# Redesigning an antibody Fv against a polymerase nucleotidyl transferase domain

The target sequence, from an Enterobacterales polymerase nucleotidyl transferase domain-containing protein: MKSLVLFGSKARHDSDAGSDIDLLGIYDGEKIKSIAHESVHLFLYPEETILEKMTSGDLFALHLKEESIPLYGEDLISDIFSKFEYKKKL

The starting antibody Fv: VH: EVQLVESGGGLVQPGGSLRLSCAASGYTFSDYYIHWVRQAPGKGLEWIGGIRTKYGTIIFSPKFKGRFTISADTSKNTAYLQMNSLRAEDTAVYYCARESIFFALDYWGQGTLVTVSS VL: DIQMTQSPSSLSASVGDRVTITCRASSSDDLLLLHWYQQKPGKAPKLLIYSASILYSGVPSRFSGSRSGTDFTLTISSLQPEDFATYYCQQVHYSITFGQGTKVEIK

Co-folded model of the target and the binder:
Amino acid sequence: MKSLVLFGSKARHDSDAGSDIDLLGIYDGEKIKSIAHESVHLFLYPEETILEKMTSGDLFALHLKEESIPLYGEDLISDIFSKFEYKKKL
Amino acid sequence: EVQLVESGGGLVQPGGSLRLSCAASGYTFSDYYIHWVRQAPGKGLEWIGGIRTKYGTIIFSPKFKGRFTISADTSKNTAYLQMNSLRAEDTAVYYCARESIFFALDYWGQGTLVTVSS
Amino acid sequence: DIQMTQSPSSLSASVGDRVTITCRASSSDDLLLLHWYQQKPGKAPKLLIYSASILYSGVPSRFSGSRSGTDFTLTISSLQPEDFATYYCQQVHYSITFGQGTKVEIK
Repeated sequence: MKSLVLFGSKARHDSDAGSDIDLLGIYDGEKIKSIAHESVHLFLYPEETILEKMTSGDLFALHLKEESIPLYGEDLISDIFSKFEYKKKL
Repeated sequence: EVQLVESGGGLVQPGGSLRLSCAASGYTFSDYYIHWVRQAPGKGLEWIGGIRTKYGTIIFSPKFKGRFTISADTSKNTAYLQMNSLRAEDTAVYYCARESIFFALDYWGQGTLVTVSS
Repeated sequence: DIQMTQSPSSLSASVGDRVTITCRASSSDDLLLLHWYQQKPGKAPKLLIYSASILYSGVPSRFSGSRSGTDFTLTISSLQPEDFATYYCQQVHYSITFGQGTKVEIK
């Protein structure tokens, strides 16, 4: 696990005790994975996959750039998310 | 409770303009995108664009950029869709909807009908 | 951007039937986000499933979603009278687009 962010309703401070906890982890694997355990949803992404989405202007990446709260590996998150660019031609 | 209420629909002639309003309540307005989605009679859903005021973000479908503009007044918890140079094919029910996560739209208004007819 | 083709465009089924609706993406993208909605006549759509397979809060467990490659599937395990509606998928990539819809009717 290289880094971890909180996003979704918990990141917006718009949740209650029953709300799910949405986490995104950047890890060393090659595939995207999701893991659900009780009220916690963890989405695992390879670093290059997140970087590609940031630089291509994918709306998934826009969502993360805007609301994510770094929990672990803040330097990597800051570096990757700073590379976000809107899609030049839509 | 989260509520979205559209208003401002009606009959307009081709070439005319109309501004729709989406009044939101029950949540922190600036934290969420409000999206506009339309549905022509008997047809499917078509995304127009969205706005999130906390970060000043406006996104648009390429089809509507230029003729339609999206704005909001955070002090009134209201988003707007300004439609110009209206055509018959713009006849539709116009919904506003709130994004939950990953651009999934969890709360929708009742819709407001726009009819473009001579 | 990515186009979504829903199939079938309509189907007739009886209460208790297993119903399957498919959305196919025009290109392969491992990160493609897809959501499912139910719409009844005269009503706004309702979110059923987001991120291909996650059931939205309050949605009955007879609804499920899955992905295989470019094919996304919505399944209703045992159709109920209240499930007769039109179903839409929604993709998220560089913009947002919906499938053409699948109307589920009583046989």

The site centered on target Leu59, Phe60 and His63, a helical patch flanked by Lys53, Glu66 and Glu67. Strand residue Tyr45 and loops carrying Arg12, Asp14 and Tyr86 also bordered it. Numbering runs sequentially along each chain and follows no antibody scheme.

All structures and binding effects here were computed, and none was measured. Each round modified the best design so far, and its swaps were carried forward only if they improved on it.

## Round 1: heavy-chain Y32H + R98I

Heavy-chain Tyr32 in CDR-H1 lay against target Arg12 and Asp14, hydrogen bonding to the latter; Arg98 made no lasting contact. The variant was predicted to bind more weakly. His32 kept only Arg12, perhaps being too short to reach Asp14, though Ile98 could also have disturbed CDR-H3 indirectly.

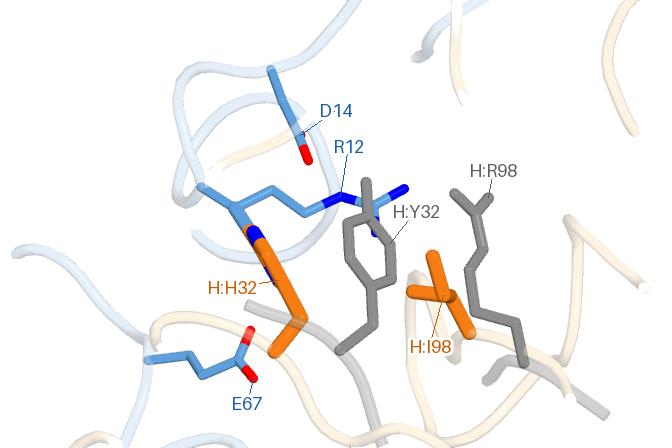
Heavy-chain Y32H + R98I near target Arg12, Asp14 and Glu67, with old side chains gray, new ones orange and target residues blue. The close-ups each come from a single predicted structure, whose polar contacts are dashed; only those that persist from model to model count as bonds in the text.

## Round 2: heavy-chain T57V + I101Y, light-chain V92I + Y94H

Heavy-chain Thr57 hydrogen bonded to target Glu66, and Ile101 touched Phe7, Gly8 and Asp22. Light-chain Val92 met target Leu59, while Tyr94 spanned Ser56, Gly57, Asp58, Lys87 and Leu90.

The combination was computed to be unfavorable. Tyr101 gained a hydrogen bond to target Asp22 and Ile92 stayed on Leu59, but Val57 could not bond to Glu66 and His94 retained only Ser56. Those losses plausibly outweighed the gain.

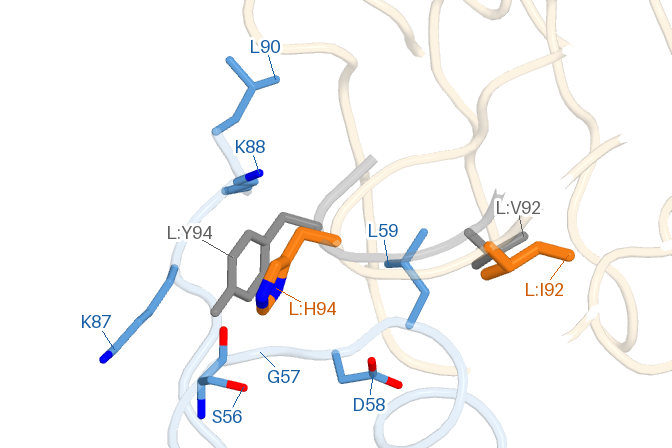
Light-chain Y94H + V92I with target Ser56 through Leu59, Lys87 and Leu90.

## Round 3: heavy-chain Y55L + S100N + F103Y, light-chain Y94L

Heavy-chain Tyr55 hydrogen bonded to target Glu66's backbone, Ser100's backbone bonded to Arg12, and Phe103 rested on Leu59 and His63. Light-chain Tyr94 covered the Ser56 region.

Predicted binding weakened. Asn100 preserved its bond and Tyr103 added one to target Leu59's backbone. However, Leu55 lost its bond and Leu94 only grazed the target, suggesting that one or both replaced tyrosines mattered.

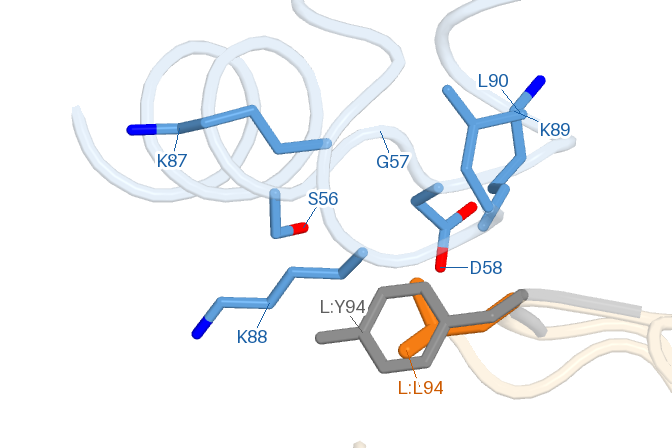
Light-chain Y94L with target Ser56, Gly57, Asp58, Lys87 and Leu90.

## Round 4: light-chain D29S + I96L

Light-chain Asp29 in CDR-L1 formed a salt bridge with target Lys53 but sat near the like-charged Asp58; Ile96 brushed Leu59. Predicted binding hardly changed. Ser29 let go and Leu96 remained peripheral, while neighboring light-chain Asp30 took over the bridge, probably compensating.

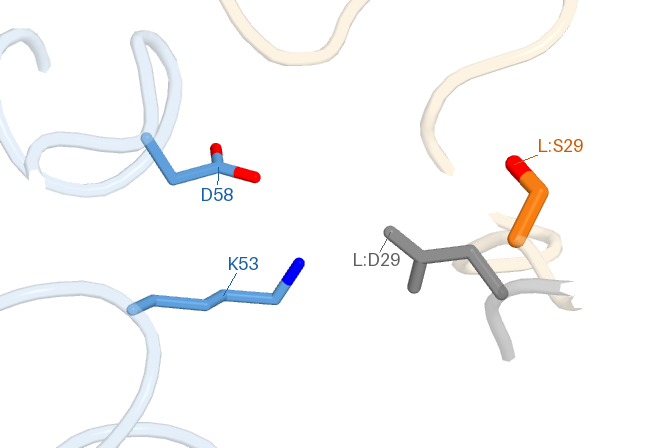
Light-chain D29S with target Lys53 and Asp58.

## Round 5: heavy-chain F102L

Heavy-chain Phe102 in CDR-H3 nestled against target Phe7, Phe43 and Phe60. This swap was computed to be neutral. Leu102 touched the same rings, so the position apparently accepted a hydrophobic side chain without needing an aromatic one.

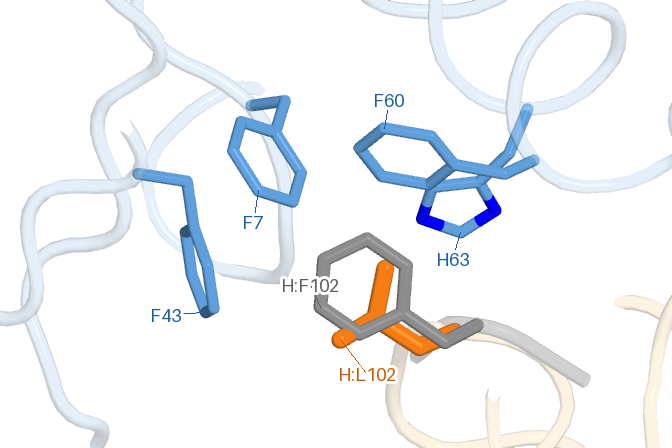
Heavy-chain F102L among target Phe7, Phe43, Phe60 and His63.

## Round 6: heavy-chain Y33R, light-chain D29N + L31M + S95D

Heavy-chain Tyr33 hydrogen bonded to target Glu66. Light-chain Asp29 paired with target Lys53, Leu31 touched Ile32, Tyr45, Thr49 and Lys53, and Ser95 skimmed Leu59.

This design was predicted to bind more weakly. Arg33 formed a salt bridge with target Glu66, Asn29 hydrogen bonded to Lys53, and Met31 traded Thr49 for Phe60. Heavy-chain Tyr55 lost Glu66, so the new bridge may have come at a neighbor's expense.

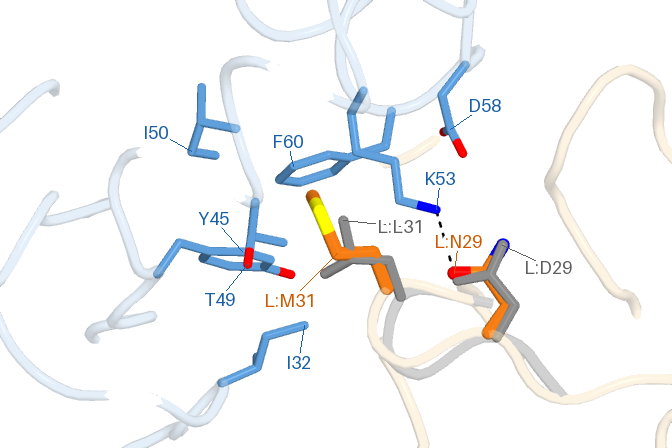
Light-chain L31M + D29N with target Ile32, Tyr45, Lys53 and Phe60.

## Round 7: heavy-chain Y32F + I59Y + F103R, light-chain Y94W

Heavy-chain Tyr32 bonded to target Asp14, Ile59 and Phe103 both touched target Leu59, and light-chain Tyr94 lay across the Ser56 region. The set was computed to be strongly unfavorable. No reliable complex emerged, leaving the cause uncertain; placing charged Arg103 beside a leucine and crowding that area with larger rings were both plausible problems.

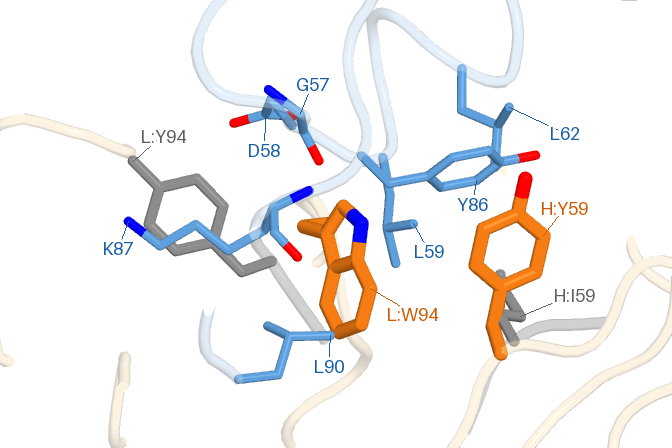
Light-chain Y94W and heavy-chain I59Y overlaid on the earlier pose, near target Asp58, Leu59, Tyr86 and Lys87.

## Round 8: heavy-chain Y33F

Heavy-chain Tyr33 offered a hydrogen bond to target Glu66. Removing its hydroxyl left predicted binding about the same. Phe33 merely brushed target Leu62 and Glu66. The bond seemed dispensable, perhaps because heavy-chain Arg52 and Thr57 also engaged that glutamate.

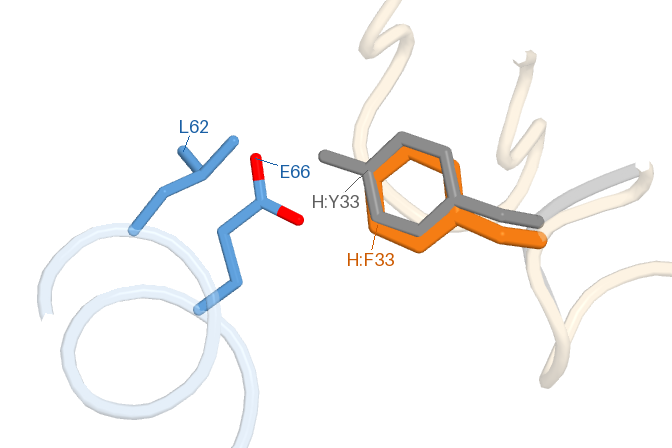
Heavy-chain Y33F with target Leu62 and Glu66.

## Round 9: heavy-chain T57K, light-chain Y50S

Heavy-chain Thr57 in CDR-H2 bonded to target Glu66, while light-chain framework Tyr50 grazed Asp20 and His41. The pair was predicted to bind far more weakly. Without a trustworthy pose, contacts could not explain this. Lysine may have been too long despite its complementary charge, or losing Tyr50 may have unsettled nearby loops.

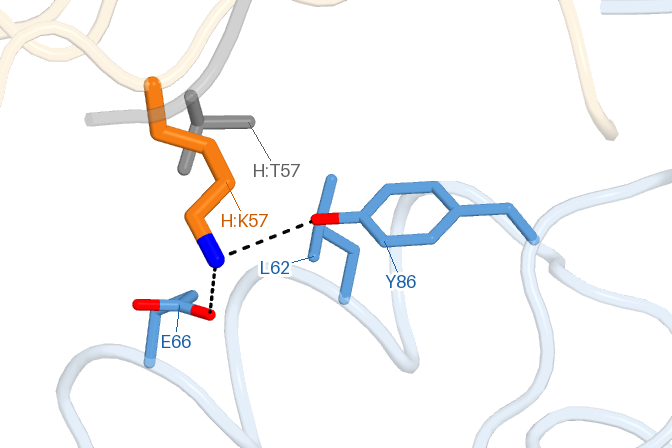
Heavy-chain T57K with target Leu62, Glu66 and Tyr86.

## Round 10: light-chain Y94P + I96V

In CDR-L3, light-chain Tyr94 stretched from target Ser56 to Leu90, whereas Ile96 scarcely reached Leu59. These swaps were computed to be highly unfavorable, and the variant could not be placed with confidence. Proline removed the broad ring and restricts backbone shape, so it might also have disrupted the backbone hydrogen bond between light-chain His93 and target Leu59.

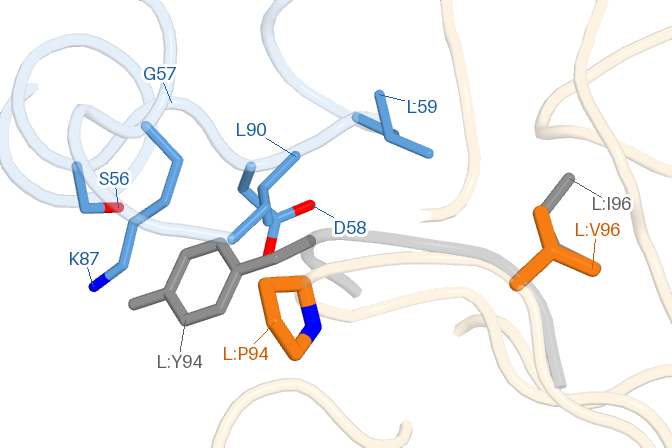
Light-chain Y94P + I96V overlaid on the earlier pose, near target Ser56 through Leu59, Lys87 and Leu90.

## Round 11: heavy-chain D31N + E99D + I101G, light-chain D29S

Heavy-chain Asp31 skimmed target Arg12, Glu99 hydrogen bonded to His63, and Ile101 touched Phe7, Gly8 and Asp22. Light-chain Asp29 paired with target Lys53.

The computed effect was negligible. Asp99 and Ser29 made no lasting contacts, but Asn31 bonded to target Arg12's backbone and Gly101's backbone bonded to His63. Gains and losses may have canceled.

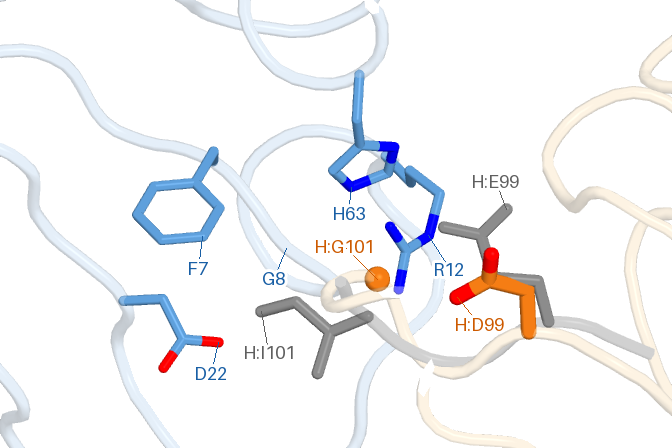
Heavy-chain I101G + E99D with target Phe7, Gly8, Arg12, Asp22 and His63.

## Round 12: heavy-chain I59L + F102L + F103Y, light-chain L31W

Heavy-chain Ile59 touched target Leu59, Phe102 met the phenylalanine cluster, and Phe103 rested on Leu59 and His63. Light-chain Leu31 lay against target Ile32, Tyr45, Thr49 and Lys53.

The variant was predicted to bind more tightly and became the best design so far. Tyr103 hydrogen bonded to the backbones of target Leu59 and His63, and Leu102's backbone bonded to His63. Heavy-chain Leu59 kept its contact, Trp31 covered target Ile32, Tyr45 and Lys53, and heavy-chain Asp31 picked up His13. The added bonds and larger ring were plausible contributors, though this round could not separate them.

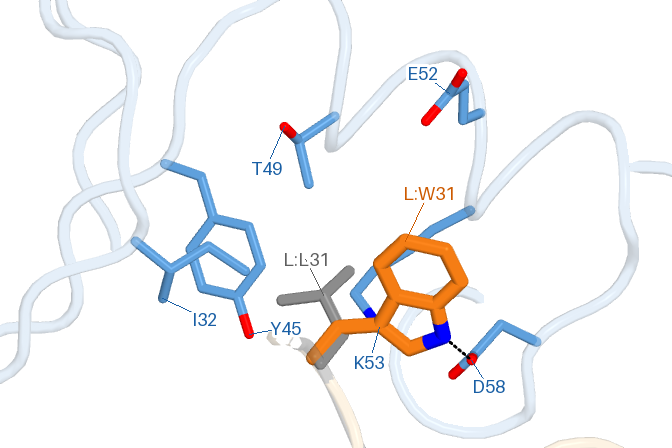
Light-chain L31W with target Ile32, Tyr45, Thr49 and Lys53.

## Round 13: light-chain V92I

Light-chain Val92 in CDR-L3 sat against target Leu59. Lengthening it by one carbon was computed to be favorable, and the swap was kept.

Ile92 still touched Leu59, while light-chain Trp31 gained target Ile50 and Ala61, heavy-chain Tyr33 settled against Glu66, and heavy-chain Asp31 lost His13. A snugger fit may have reseated the interface. The same swap had been part of round 2, showing why a group's outcome says little about each member.

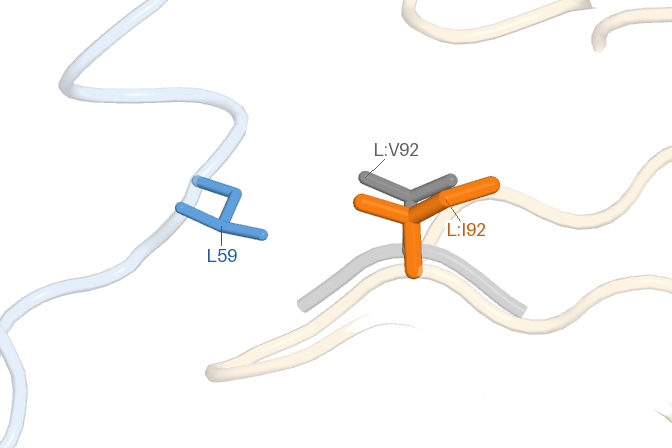
Light-chain V92I with target Leu59, the old binder overlaid on the new pose.

## Round 14: light-chain W31L + Y94S

Light-chain Trp31 now lay among target Leu24, Tyr45, Ile50, Lys53, Asp58, Phe60, Ala61 and Leu64, hydrogen bonding to Tyr45. Tyr94 still covered the Ser56 region. Shrinking both was predicted to weaken binding. Leu31 had no lasting contact and Ser94 only grazed the surface, so lost packing was the likely cause.

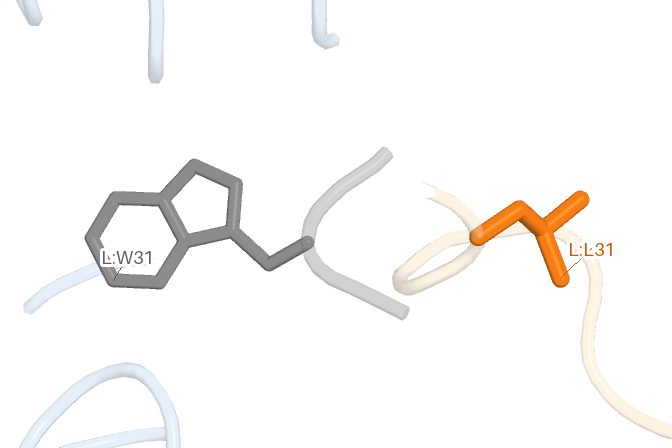
Light-chain W31L, the old binder overlaid on the new pose, with no target residue near enough to draw.

## Round 15: heavy-chain R52W + T57N + I101Y, light-chain I96L

Heavy-chain Arg52 formed salt bridges with target Glu66 and Glu67 but sat near the like-charged Arg12. Thr57 bonded to target Glu66, Ile101 touched Gly8, Ser9 and Arg12, and light-chain Ile96 brushed Leu59.

Predicted binding fell sharply. Asn57 kept its bond, but Trp52 only leaned on the glutamates, Tyr101 retained only target Gly8, and light-chain Trp31 lost its bond to Tyr45. The bulky rings may have pushed the interface out of register.

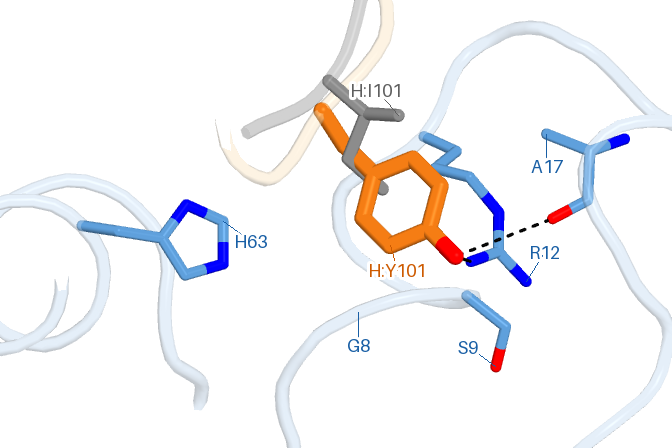
Heavy-chain I101Y with target Gly8, Ser9, Arg12 and His63.

## Round 16: heavy-chain R52H + E99S

Heavy-chain Arg52 bridged target Glu66 and Glu67 near Arg12, which heavy-chain Glu99 by now only brushed. The pair was computed to be favorable and was carried forward.

His52 rested on target Glu66 and hydrogen bonded to Glu67, while Ser99 made no lasting contact. Heavy-chain Tyr103 regained a bond to target His63's backbone, although heavy-chain Ser100 lost its bond to Arg12. Histidine may have relieved repulsion while keeping a polar link, and removing Glu99's charge may also have helped.

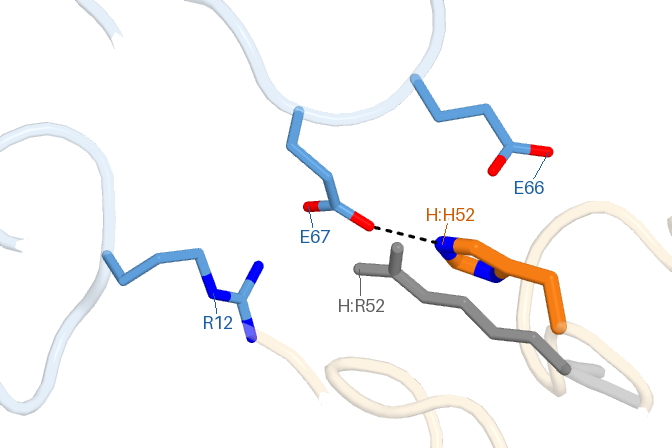
Heavy-chain R52H with target Arg12, Glu66 and Glu67.

## Round 17: heavy-chain Y103F, light-chain W31L

Heavy-chain Tyr103 bonded to the backbones of target Leu59 and His63, and light-chain Trp31 filled the pocket beside Tyr45. With both reverted, the design was predicted to bind much more weakly.

Phe103 kept its packing without the bonds, Leu31 reached only target Ile32, Tyr45 and Lys53, and heavy-chain His52 lost its bond to Glu67. The hydroxyl, the tryptophan ring or both probably mattered greatly.

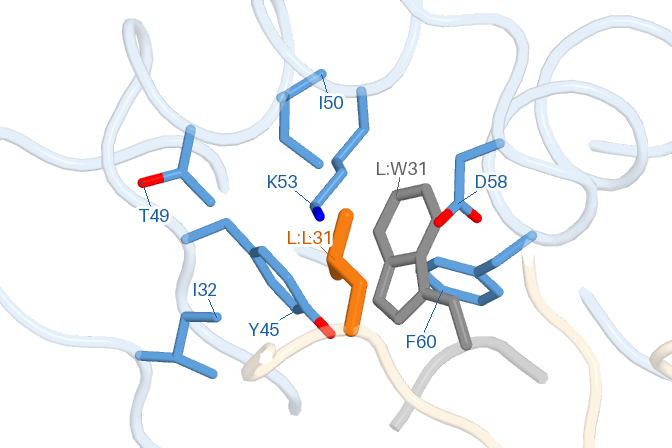
Light-chain W31L with target Ile32, Tyr45, Ile50, Lys53 and Phe60.

## The final design

The overall best came from round 16: VH: EVQLVESGGGLVQPGGSLRLSCAASGYTFSDYYIHWVRQAPGKGLEWIGGIHTKYGTILFSPKFKGRFTISADTSKNTAYLQMNSLRAEDTAVYYCARSSILYALDYWGQGTLVTVSS VL: DIQMTQSPSSLSASVGDRVTITCRASSSDDWLLLHWYQQKPGKAPKLLIYSASILYSGVPSRFSGSRSGTDFTLTISSLQPEDFATYYCQQIHYSITFGQGTKVEIK

It carried heavy-chain R52H + I59L + E99S + F102L + F103Y and light-chain L31W + V92I. It was predicted to bind far more tightly than the start, with a confidently modeled interface.

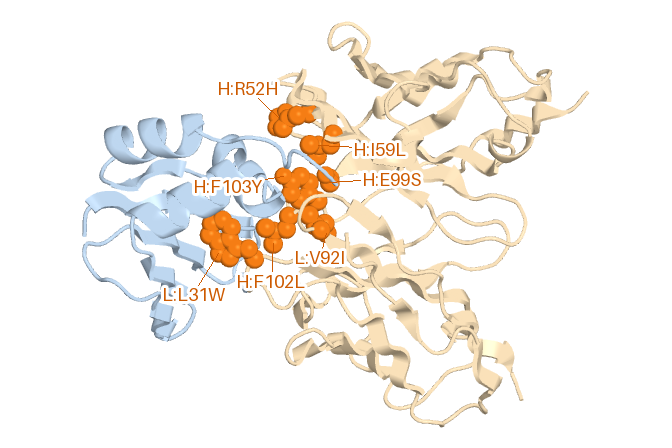
The final complex, with the target pale blue, the binder pale orange and changed side chains as orange spheres.

## What this target wants from a binder

The predictions favored hydrophobic packing around target Leu59 and Phe60, reinforced by backbone hydrogen bonds. The best arrangement had tyrosine at heavy-chain 103, leucines at heavy-chain 59 and 102, and isoleucine at light-chain 92, the only improvement isolated as a single swap.

Large aromatics were favored at two light-chain positions: Trp31 in the pocket by target Tyr45, and Tyr94 across Ser56 to Asp58 and Lys87. Every variant replacing either was predicted to bind more weakly, though always alongside other swaps.

At target Glu66 and Glu67, the predictions favored compact polar partners, heavy-chain His52 and Thr57, beside Tyr55. Heavy-chain Tyr33's hydroxyl and light-chain Asp29's charge appeared dispensable in the starting design.

The computed results argued against added positive charge at heavy-chain 33, 57 or 103, bulky rings at heavy-chain 52 or 101, and proline at light-chain 94. Those cautions remain tentative, because each came from a group of swaps.